Designing a minibinder against an OmpA family protein

The starting design is a 69-residue helical minibinder that sits across one helix and a neighboring strand of its target, an OmpA family protein from a Rhodospirillaceae bacterium. Every structure and binding outcome described here is a computer prediction, not a measurement.

Target sequence: MSKRSISKPAAPAASAAKDSQKRQQVASLTPSGDDLLEVRFRAGSSVLTRDVEGRLKAMADKIAPTDSRLQLKAYAEGSGNDTSKARRLSLSRALAVRSFLIENGLRSTRIDVRALGIAHDGGAPDRVDIVLLGR

Starting design: NSEIEEDVRSFLNLAKYPRDMTKEFLRGLISDLQKFLRKNPGLSSEVIAALRNFLRRAQAELKIKEAAD

Folding the sequences together gives this model.
Amino acid sequence: MSKRSISKPAAPAASAAKDSQKRQQVASLTPSGDDLLEVRFRAGSSVLTRDVEGRLKAMADKIAPTDSRLQLKAYAEGSGNDTSKARRLSLSRALAVRSFLIENGLRSTRIDVRALGIAHDGGAPDRVDIVLLGR
Amino acid sequence: NSEIEEDVRSFLNLAKYPRDMTKEFLRGLISDLQKFLRKNPGLSSEVIAALRNFLRRAQAELKIKEAAD
Repeated sequence: MSKRSISKPAAPAASAAKDSQKRQQVASLTPSGDDLLEVRFRAGSSVLTRDVEGRLKAMADKIAPTDSRLQLKAYAEGSGNDTSKARRLSLSRALAVRSFLIENGLRSTRIDVRALGIAHDGGAPDRVDIVLLGR
Repeated sequence: NSEIEEDVRSFLNLAKYPRDMTKEFLRGLISDLQKFLRKNPGLSSEVIAALRNFLRRAQAELKIKEAAD
């Protein structure tokens, strides 16, 4: 009696995974309304471009009359071989954004800095996320 | 050597901001500085002194932050 070979699933894994990820993304990406701005940087740089500065100023003007606090979550591209450079660059980026916001009217006590080094969330590797905190 | 010089500059640019560093950041930075100094014994005495001064300040700040918890 010949043994039947076990057929492999014919369904495309990418199609089923895409459907599952799409539903999961919709549920997990339901915005809290807390993300204000994503600031992107050129590789290896902590310099704010004029376009970014304009967007930061507009945001600062919008939130200055409120009581809101901000968190700056900073990231830098890197590999497992160079977590030190990514850590240091991520802090430099957070500090550049914070300094600009302070110069544009935000009290430093309203700004929480989180230098996070290498991103693990699949987002842009060279960035600062500005997040609205409660209060 | 040029990469080493860039790393030295990068460390020292942050030396003014230890109070802006979280405990988790400080722990990583201290480990990075200690490892960097161990791997680069040929740095000039001036550079070594500057990096060791930064290391001491980072360690002091970490103690302050740990005591505040």

The target's helix presents Ser84 and the positively charged Lys85, Arg87 and Arg88, followed by the hydrophobic Leu91 and Leu95. Its strand adds Arg114 and Ala115. The binder's first helix lies along Lys85, Arg88 and Leu91, the following loop reaches Leu91, Leu95 and Arg114, and its second helix covers Ser84, Arg87, Leu91 and Ala115. All substitutions are in the binder, and each mutant is compared with the parent sequence, meaning the best design up to that point.

1. What happens when D7A, Y17F, G28E and D32F are made together? Asp7 forms a salt bridge with the target's Arg88, loop residue Tyr17 rests on Leu95, and the backbone of Gly28 hydrogen-bonds to Arg87. Asp32 engages both Ser84 and Arg87. The mutant is predicted to bind far worse, with no reliable placement on the target. Losing two salt bridges is a plausible cause, though no single substitution can be blamed.

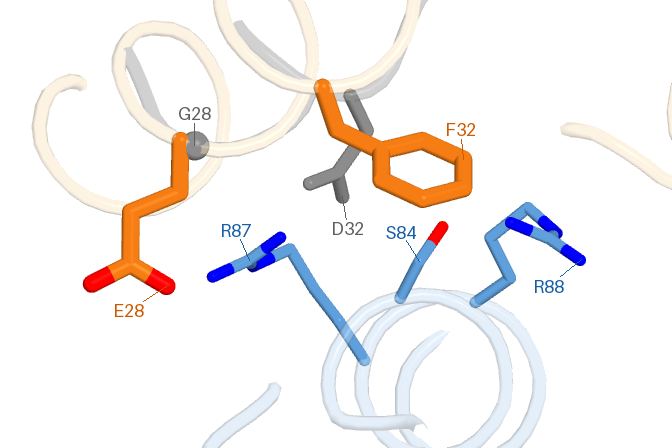
D32F and G28E laid onto the parent's pose near target Ser84, Arg87 and Arg88, with old side chains gray, new ones orange and target residues blue. Here and below, any dashes link polar atoms that lie close in one sampled model; a bond that most other predictions lack is treated as absent in the text.

2. How does the combination S10Q, F11Y, L29F and D32S fare? Ser10 hydrogen-bonds to the target's Arg88, Phe11 lies against that arginine, Leu29 grazes Arg87, and Asp32 holds Ser84 and Arg87. This mutant scores far below the parent sequence. Its pose is uncertain, perhaps because the contacts with both arginines are disturbed at once.

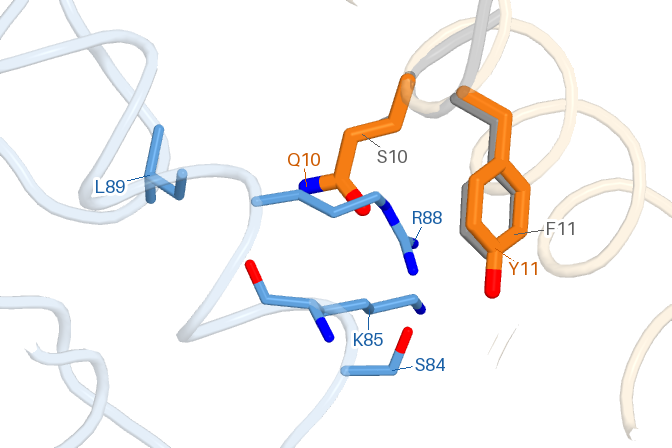
S10Q and F11Y laid onto the parent's pose, with target Ser84, Lys85, Arg88 and Leu89.

3. What does S10Q do alone? Ser10, in the first helix, sits against the target's Arg88 and hydrogen-bonds to it. The substitution is predicted to impair binding severely. Gln10 lies against Lys85 instead and the binder shifts, gaining a hydrogen bond from Asn13 to the target's Ser92 but losing second-helix contacts with Ser84, Arg87 and Ala115. The longer, neutral side chain apparently cannot reproduce serine's hold on Arg88.

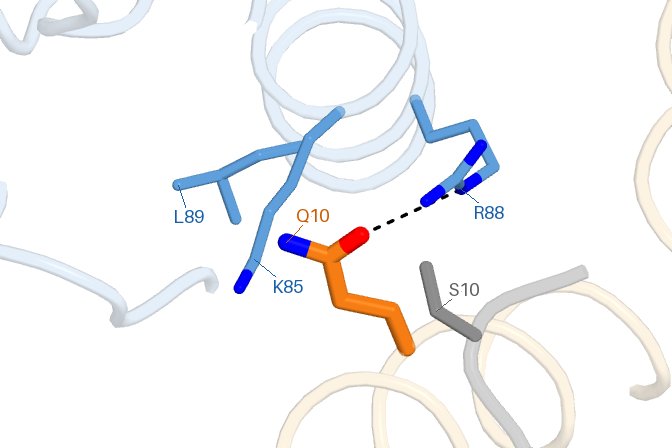
S10Q with target Lys85, Arg88 and Leu89.

4. What is the effect of reversing a charge with E3R? Glu3, near the start of the first helix, forms a salt bridge with the target's Lys85. By the model, the mutant is much less likely to bind. Arg3 finds no lasting partner, and the binder moves so that its Glu6 pairs with Lys85, while Phe25 leaves the target's Ala115. A positive charge probably sits poorly beside this basic patch.

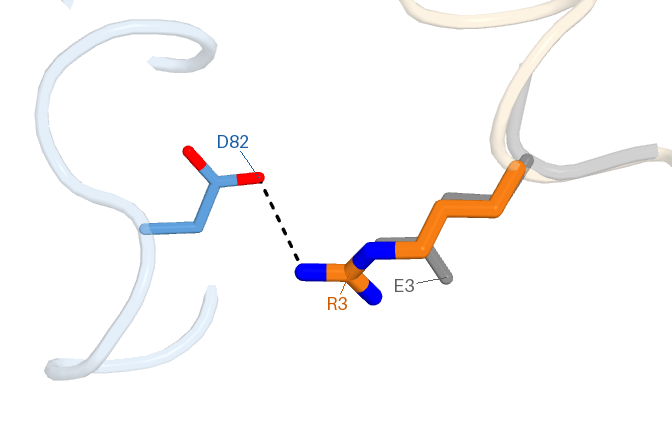
E3R near target Asp82, with the old binder laid onto the new pose.

5. What follows from S10A? It removes only the hydroxyl of Ser10, the residue hydrogen-bonded to the target's Arg88. The mutant is expected to be a much weaker binder and has no dependable pose. Since alanine adds no bulk, the lost hydrogen bond is the likely explanation.

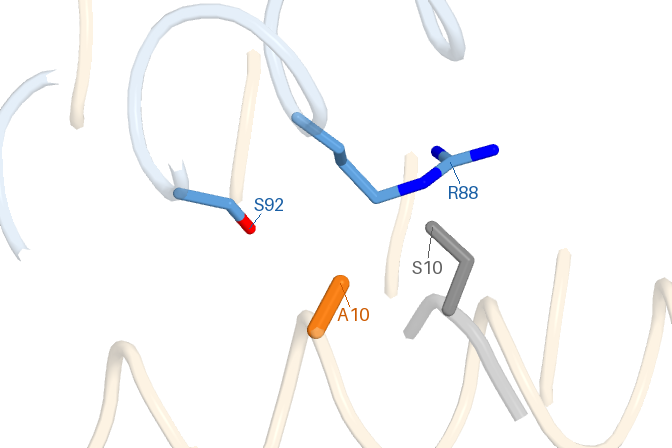
S10A with target Arg88 and Ser92.

6. How does the design respond to D7S? Asp7, in the first helix, pairs its negative charge with the target's Arg88. Predicted binding is far worse. Ser7 only brushes Lys85 and Arg88, and the binder slips into a pose where its Asp32 pairs with Arg88 and its Phe25 leaves Ala115. Asp7 is the parent's only acidic partner for Arg88, so its loss may be what lets the binder drift.

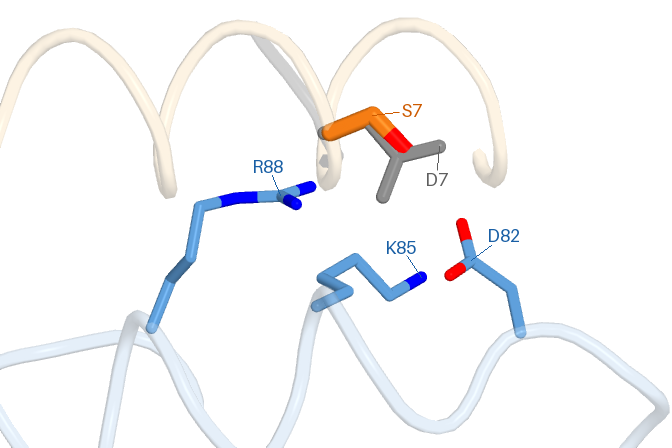
D7S with target Asp82, Lys85 and Arg88, with the old binder laid onto the new pose.

7. What does M21E do in the loop? Met21 rests against the target's Leu91. The mutant scores far below the parent sequence and cannot be placed with confidence. Although the target is positively charged nearby, this spot is hydrophobic, and a carboxylate would probably give up water here without gaining a partner.

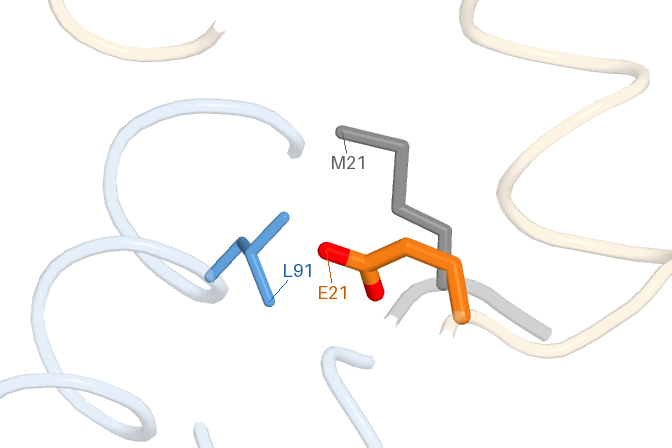
M21E laid onto the parent's pose beside target Leu91.

8. What comes of combining L14F, Y17H, G28T and L29M? Leu14 touches the target's Arg88 and Leu91, Tyr17 lies on Leu95, Gly28 offers its backbone to Arg87, and Leu29 skims that arginine. The set is predicted to impair binding greatly, leaving no trustworthy pose. Added bulk at positions 14 and 28 could crowd the interface, but the four effects cannot be separated.

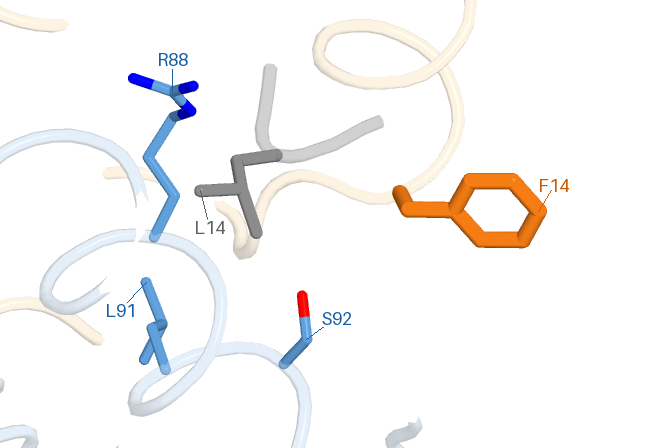
L14F laid onto the parent's pose, with target Arg88, Leu91 and Ser92.

9. And what of E3Q, P18K, D20V and L51N together? Glu3 pairs with the target's Lys85 and Asp20 touches Leu95, while Pro18 in the loop and Leu51 in the third helix make no regular target contact. The mutant is far less likely to bind, by the model, and no clear pose emerges. Replacing a loop proline and making a leucine polar might unsettle the binder's own fold, though neither is tested alone.

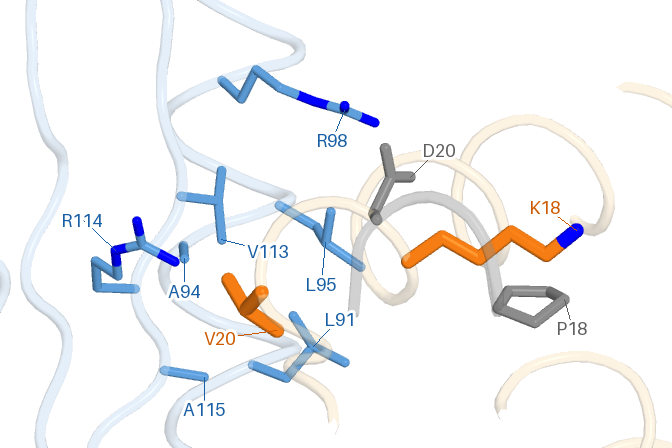
D20V and P18K laid onto the parent's pose, with target residues including Leu91, Leu95, Arg98 and Arg114.

10. What does A58L do? Ala58 lies in the third helix, with no lasting target contact. The mutant is predicted to bind better and becomes the parent sequence. Leu58 also stays off the target, but the binder's Leu29 now presses against the target's Arg88. The larger side chain may adjust how the helices pack together, an indirect effect that the contacts cannot confirm.

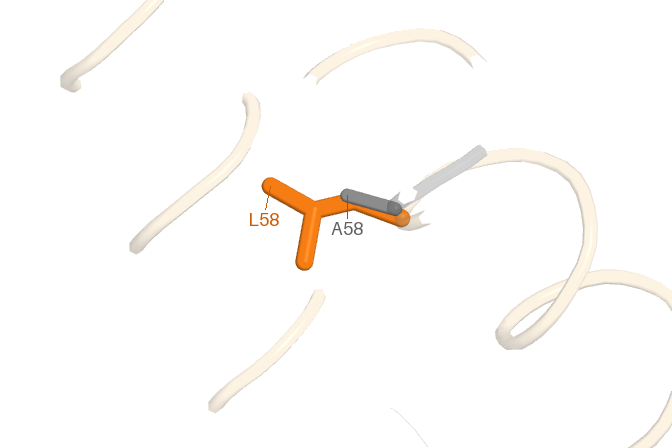
A58L, with no target residue close enough to be drawn.

11. How does L29F fare by itself? Leu29, in the second helix, currently lies against the target's Arg88. The mutant is expected to be a stronger binder, so L29F is carried forward. Phe29 contacts both Arg87 and Arg88, and its flat ring probably suits their long side chains and planar charged ends. The same substitution appears in mutant 2, a reminder that a group's result says little about each member.

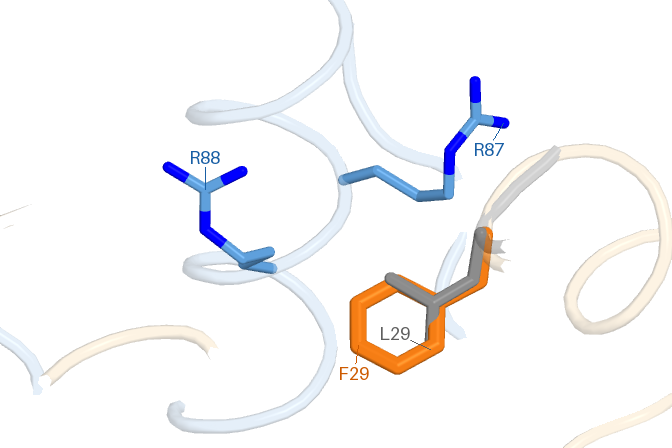
L29F with target Arg87 and Arg88.

12. What difference does S45G make? Ser45 is in the third helix, away from the interface. The mutant scores about level with the parent sequence and is not kept. Gly45 makes no target contact either, and any added flexibility seems to matter little.

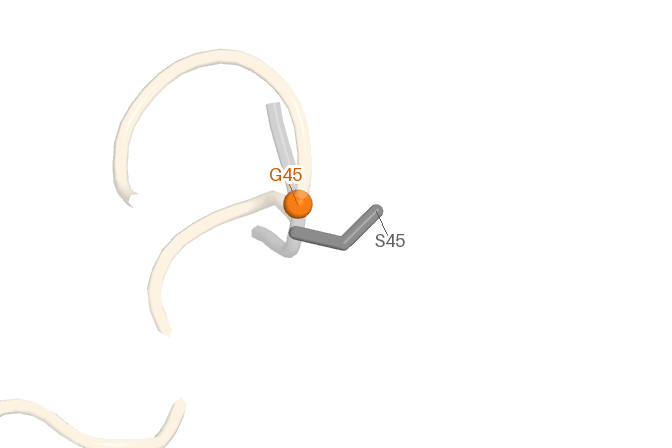
S45G, with no target residue near enough to show.

13. What about D69A, at the end of the chain? Asp69 has no consistent contact with the target. Predicted binding is essentially unchanged, and the parent sequence stays. Ala69 is also out of contact, so this charge is probably too remote to count.

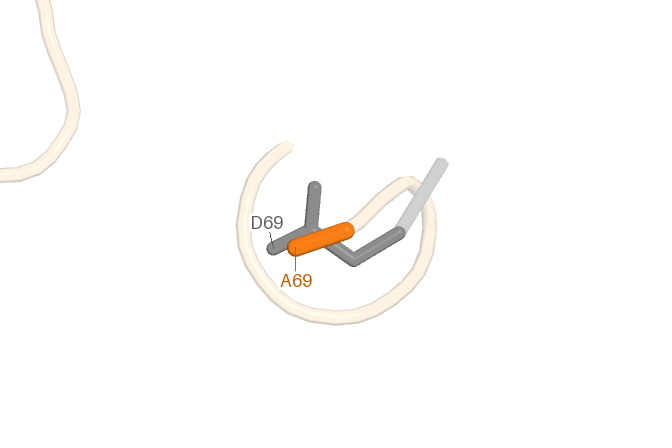
D69A, with no target residue within drawing distance.

14. What results from D7A, L14V, G28L and F29W together? Asp7 forms a salt bridge with the target's Arg88, Leu14 meets Arg88 and Leu91, Gly28 now just grazes Arg87, and Phe29 lies against both arginines. The mutant is predicted to bind far worse, without a credible pose. Two side chains shrink on the first helix while two grow on the second, which may spoil the overall fit.

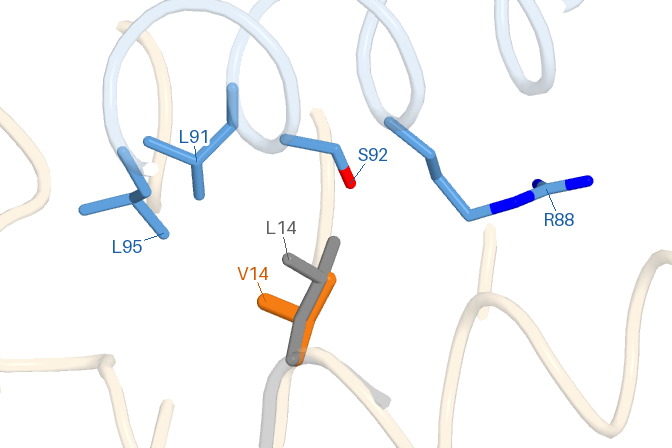
L14V laid onto the parent's pose, with target Arg88, Leu91, Ser92 and Leu95.

15. How do E3Q, S10D, D20V and R52K work as a set? Glu3 pairs with the target's Lys85, and Ser10 hydrogen-bonds to Arg88. Asp20 touches Leu95 and, in this parent, forms a salt bridge with Arg98, while Arg52 in the third helix is off the interface. The set is predicted to improve binding, and all four substitutions enter the parent sequence. Asp10 gives Arg88 a second salt bridge, whereas Gln3 only brushes Lys85, Val20 skims Leu95, Arg98 and Val113, and Lys52 stays clear. The new charge pair is a plausible source of the gain, but S10D is never tested alone.

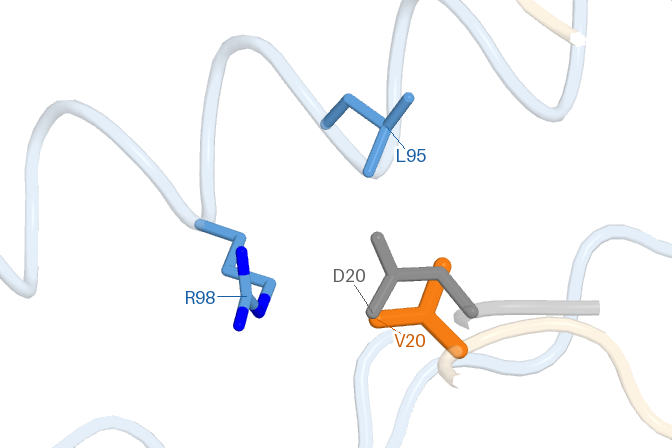
D20V with target Leu95 and Arg98.

16. What is the effect of L14Y? Leu14, in the first helix, nestles against the target's Arg88 and Leu91. The mutant scores far below the parent sequence. Yet Tyr14 keeps both contacts, reaches Ser92 and Leu95, and hydrogen-bonds to Ser92 and the backbone of Arg88. These contacts do not explain the result, although the bulky, polar ring may fit less comfortably than leucine.

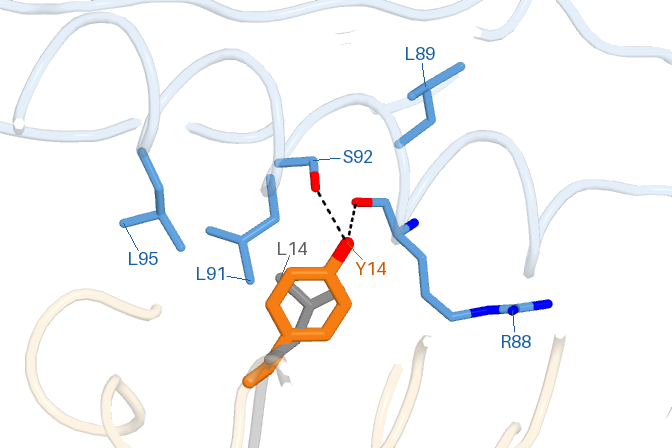
L14Y with target Arg88, Leu89, Leu91, Ser92 and Leu95.

17. What happens with D7M? Asp7 both lies against the target's Arg88 and forms a salt bridge with it. The mutant is about as likely to bind as the parent sequence, by the model, and is not adopted. Met7 keeps the close contact without the charge. The contrast with D7S may arise because Asp10 now also pairs with Arg88, or because methionine covers more of it than serine does.

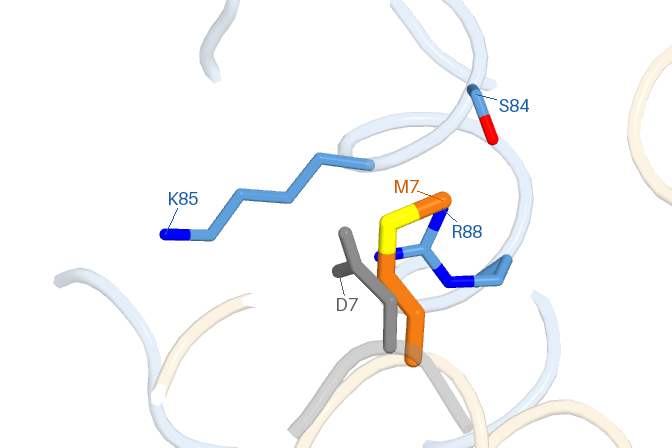
D7M with target Ser84, Lys85 and Arg88.

18. How does the branched side chain of D7I compare? It replaces the same Asp7, paired with the target's Arg88. Binding is predicted to stay much the same, so the parent sequence keeps its aspartate. Ile7 also rests on Arg88, which suggests that nonpolar contact can serve here, at least with Asp10 present.

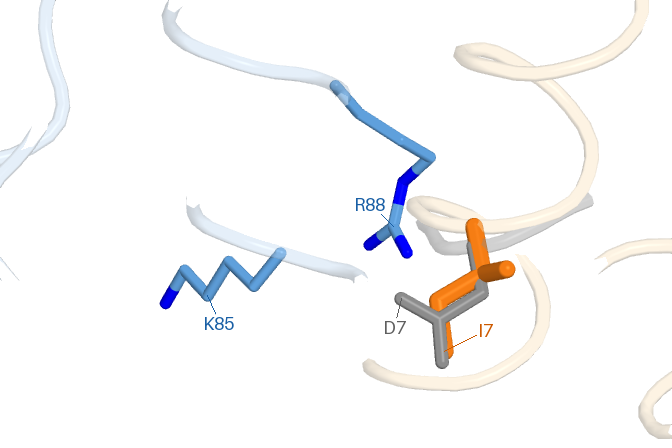
D7I with target Lys85 and Arg88.

19. What does F25V do? Phe25, in the second helix, spans the target's Arg87, Leu91 and Ala115. The mutant is expected to be a much weaker binder. Val25 reaches only Arg114 and Ala115. The binder's Phe29 picks up contacts with Arg87 and Leu91, and its Glu24 pairs with Arg114, but these apparently cannot replace a ring that bridges the target's helix and strand.

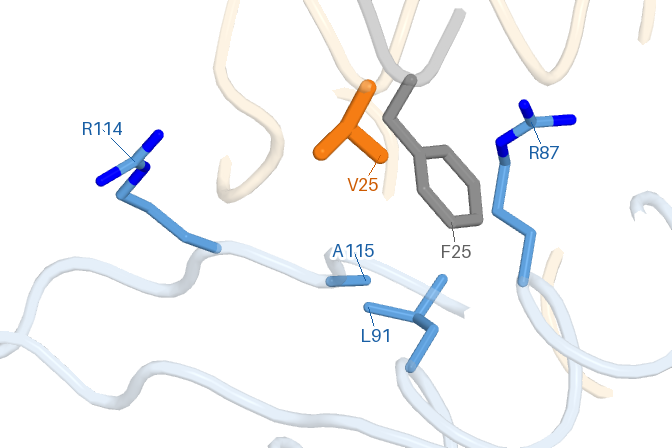
F25V with target Arg87, Leu91, Arg114 and Ala115.

The best design overall is mutant 15, which carries E3Q, S10D, D20V, L29F, R52K and A58L. It is predicted to bind far better than the starting design, and its interface is modelled with confidence.

Final design: NSQIEEDVRDFLNLAKYPRVMTKEFLRGFISDLQKFLRKNPGLSSEVIAALKNFLRRLQAELKIKEAAD

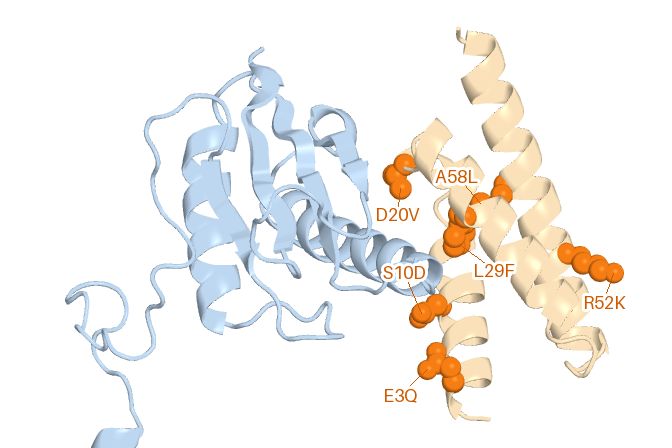
The whole final complex, with the target pale blue, the binder pale orange and side chains that differ from the start shown as orange spheres.

What does this target want from a binder? The predictions favor surrounding its Arg88 with both negative charge and nonpolar surface, supplied here by the binder's Asp7, Asp10, Phe11, Leu14 and Phe29. Position 10 appears to need a short polar or acidic side chain, rather than alanine or glutamine. With Asp10 present, position 7 also accepts methionine or isoleucine. Phenylalanine is preferred to leucine at position 29, and leucine to alanine at position 58, away from the target.

Around the target's Leu91, the predictions favor well-fitted hydrophobic side chains: the binder's Leu14, Met21 and the large ring of Phe25. Tyr17 on the target's Leu95, Thr22 on Arg114, Gly28 at Arg87, and Asp32 at Ser84 and Arg87 complete the interface, though none is tested alone. The changes to avoid are arginine at binder position 3, serine at 7 when it removes Arg88's only acidic partner, tyrosine at 14, glutamate at 21 and a small side chain such as valine at 25.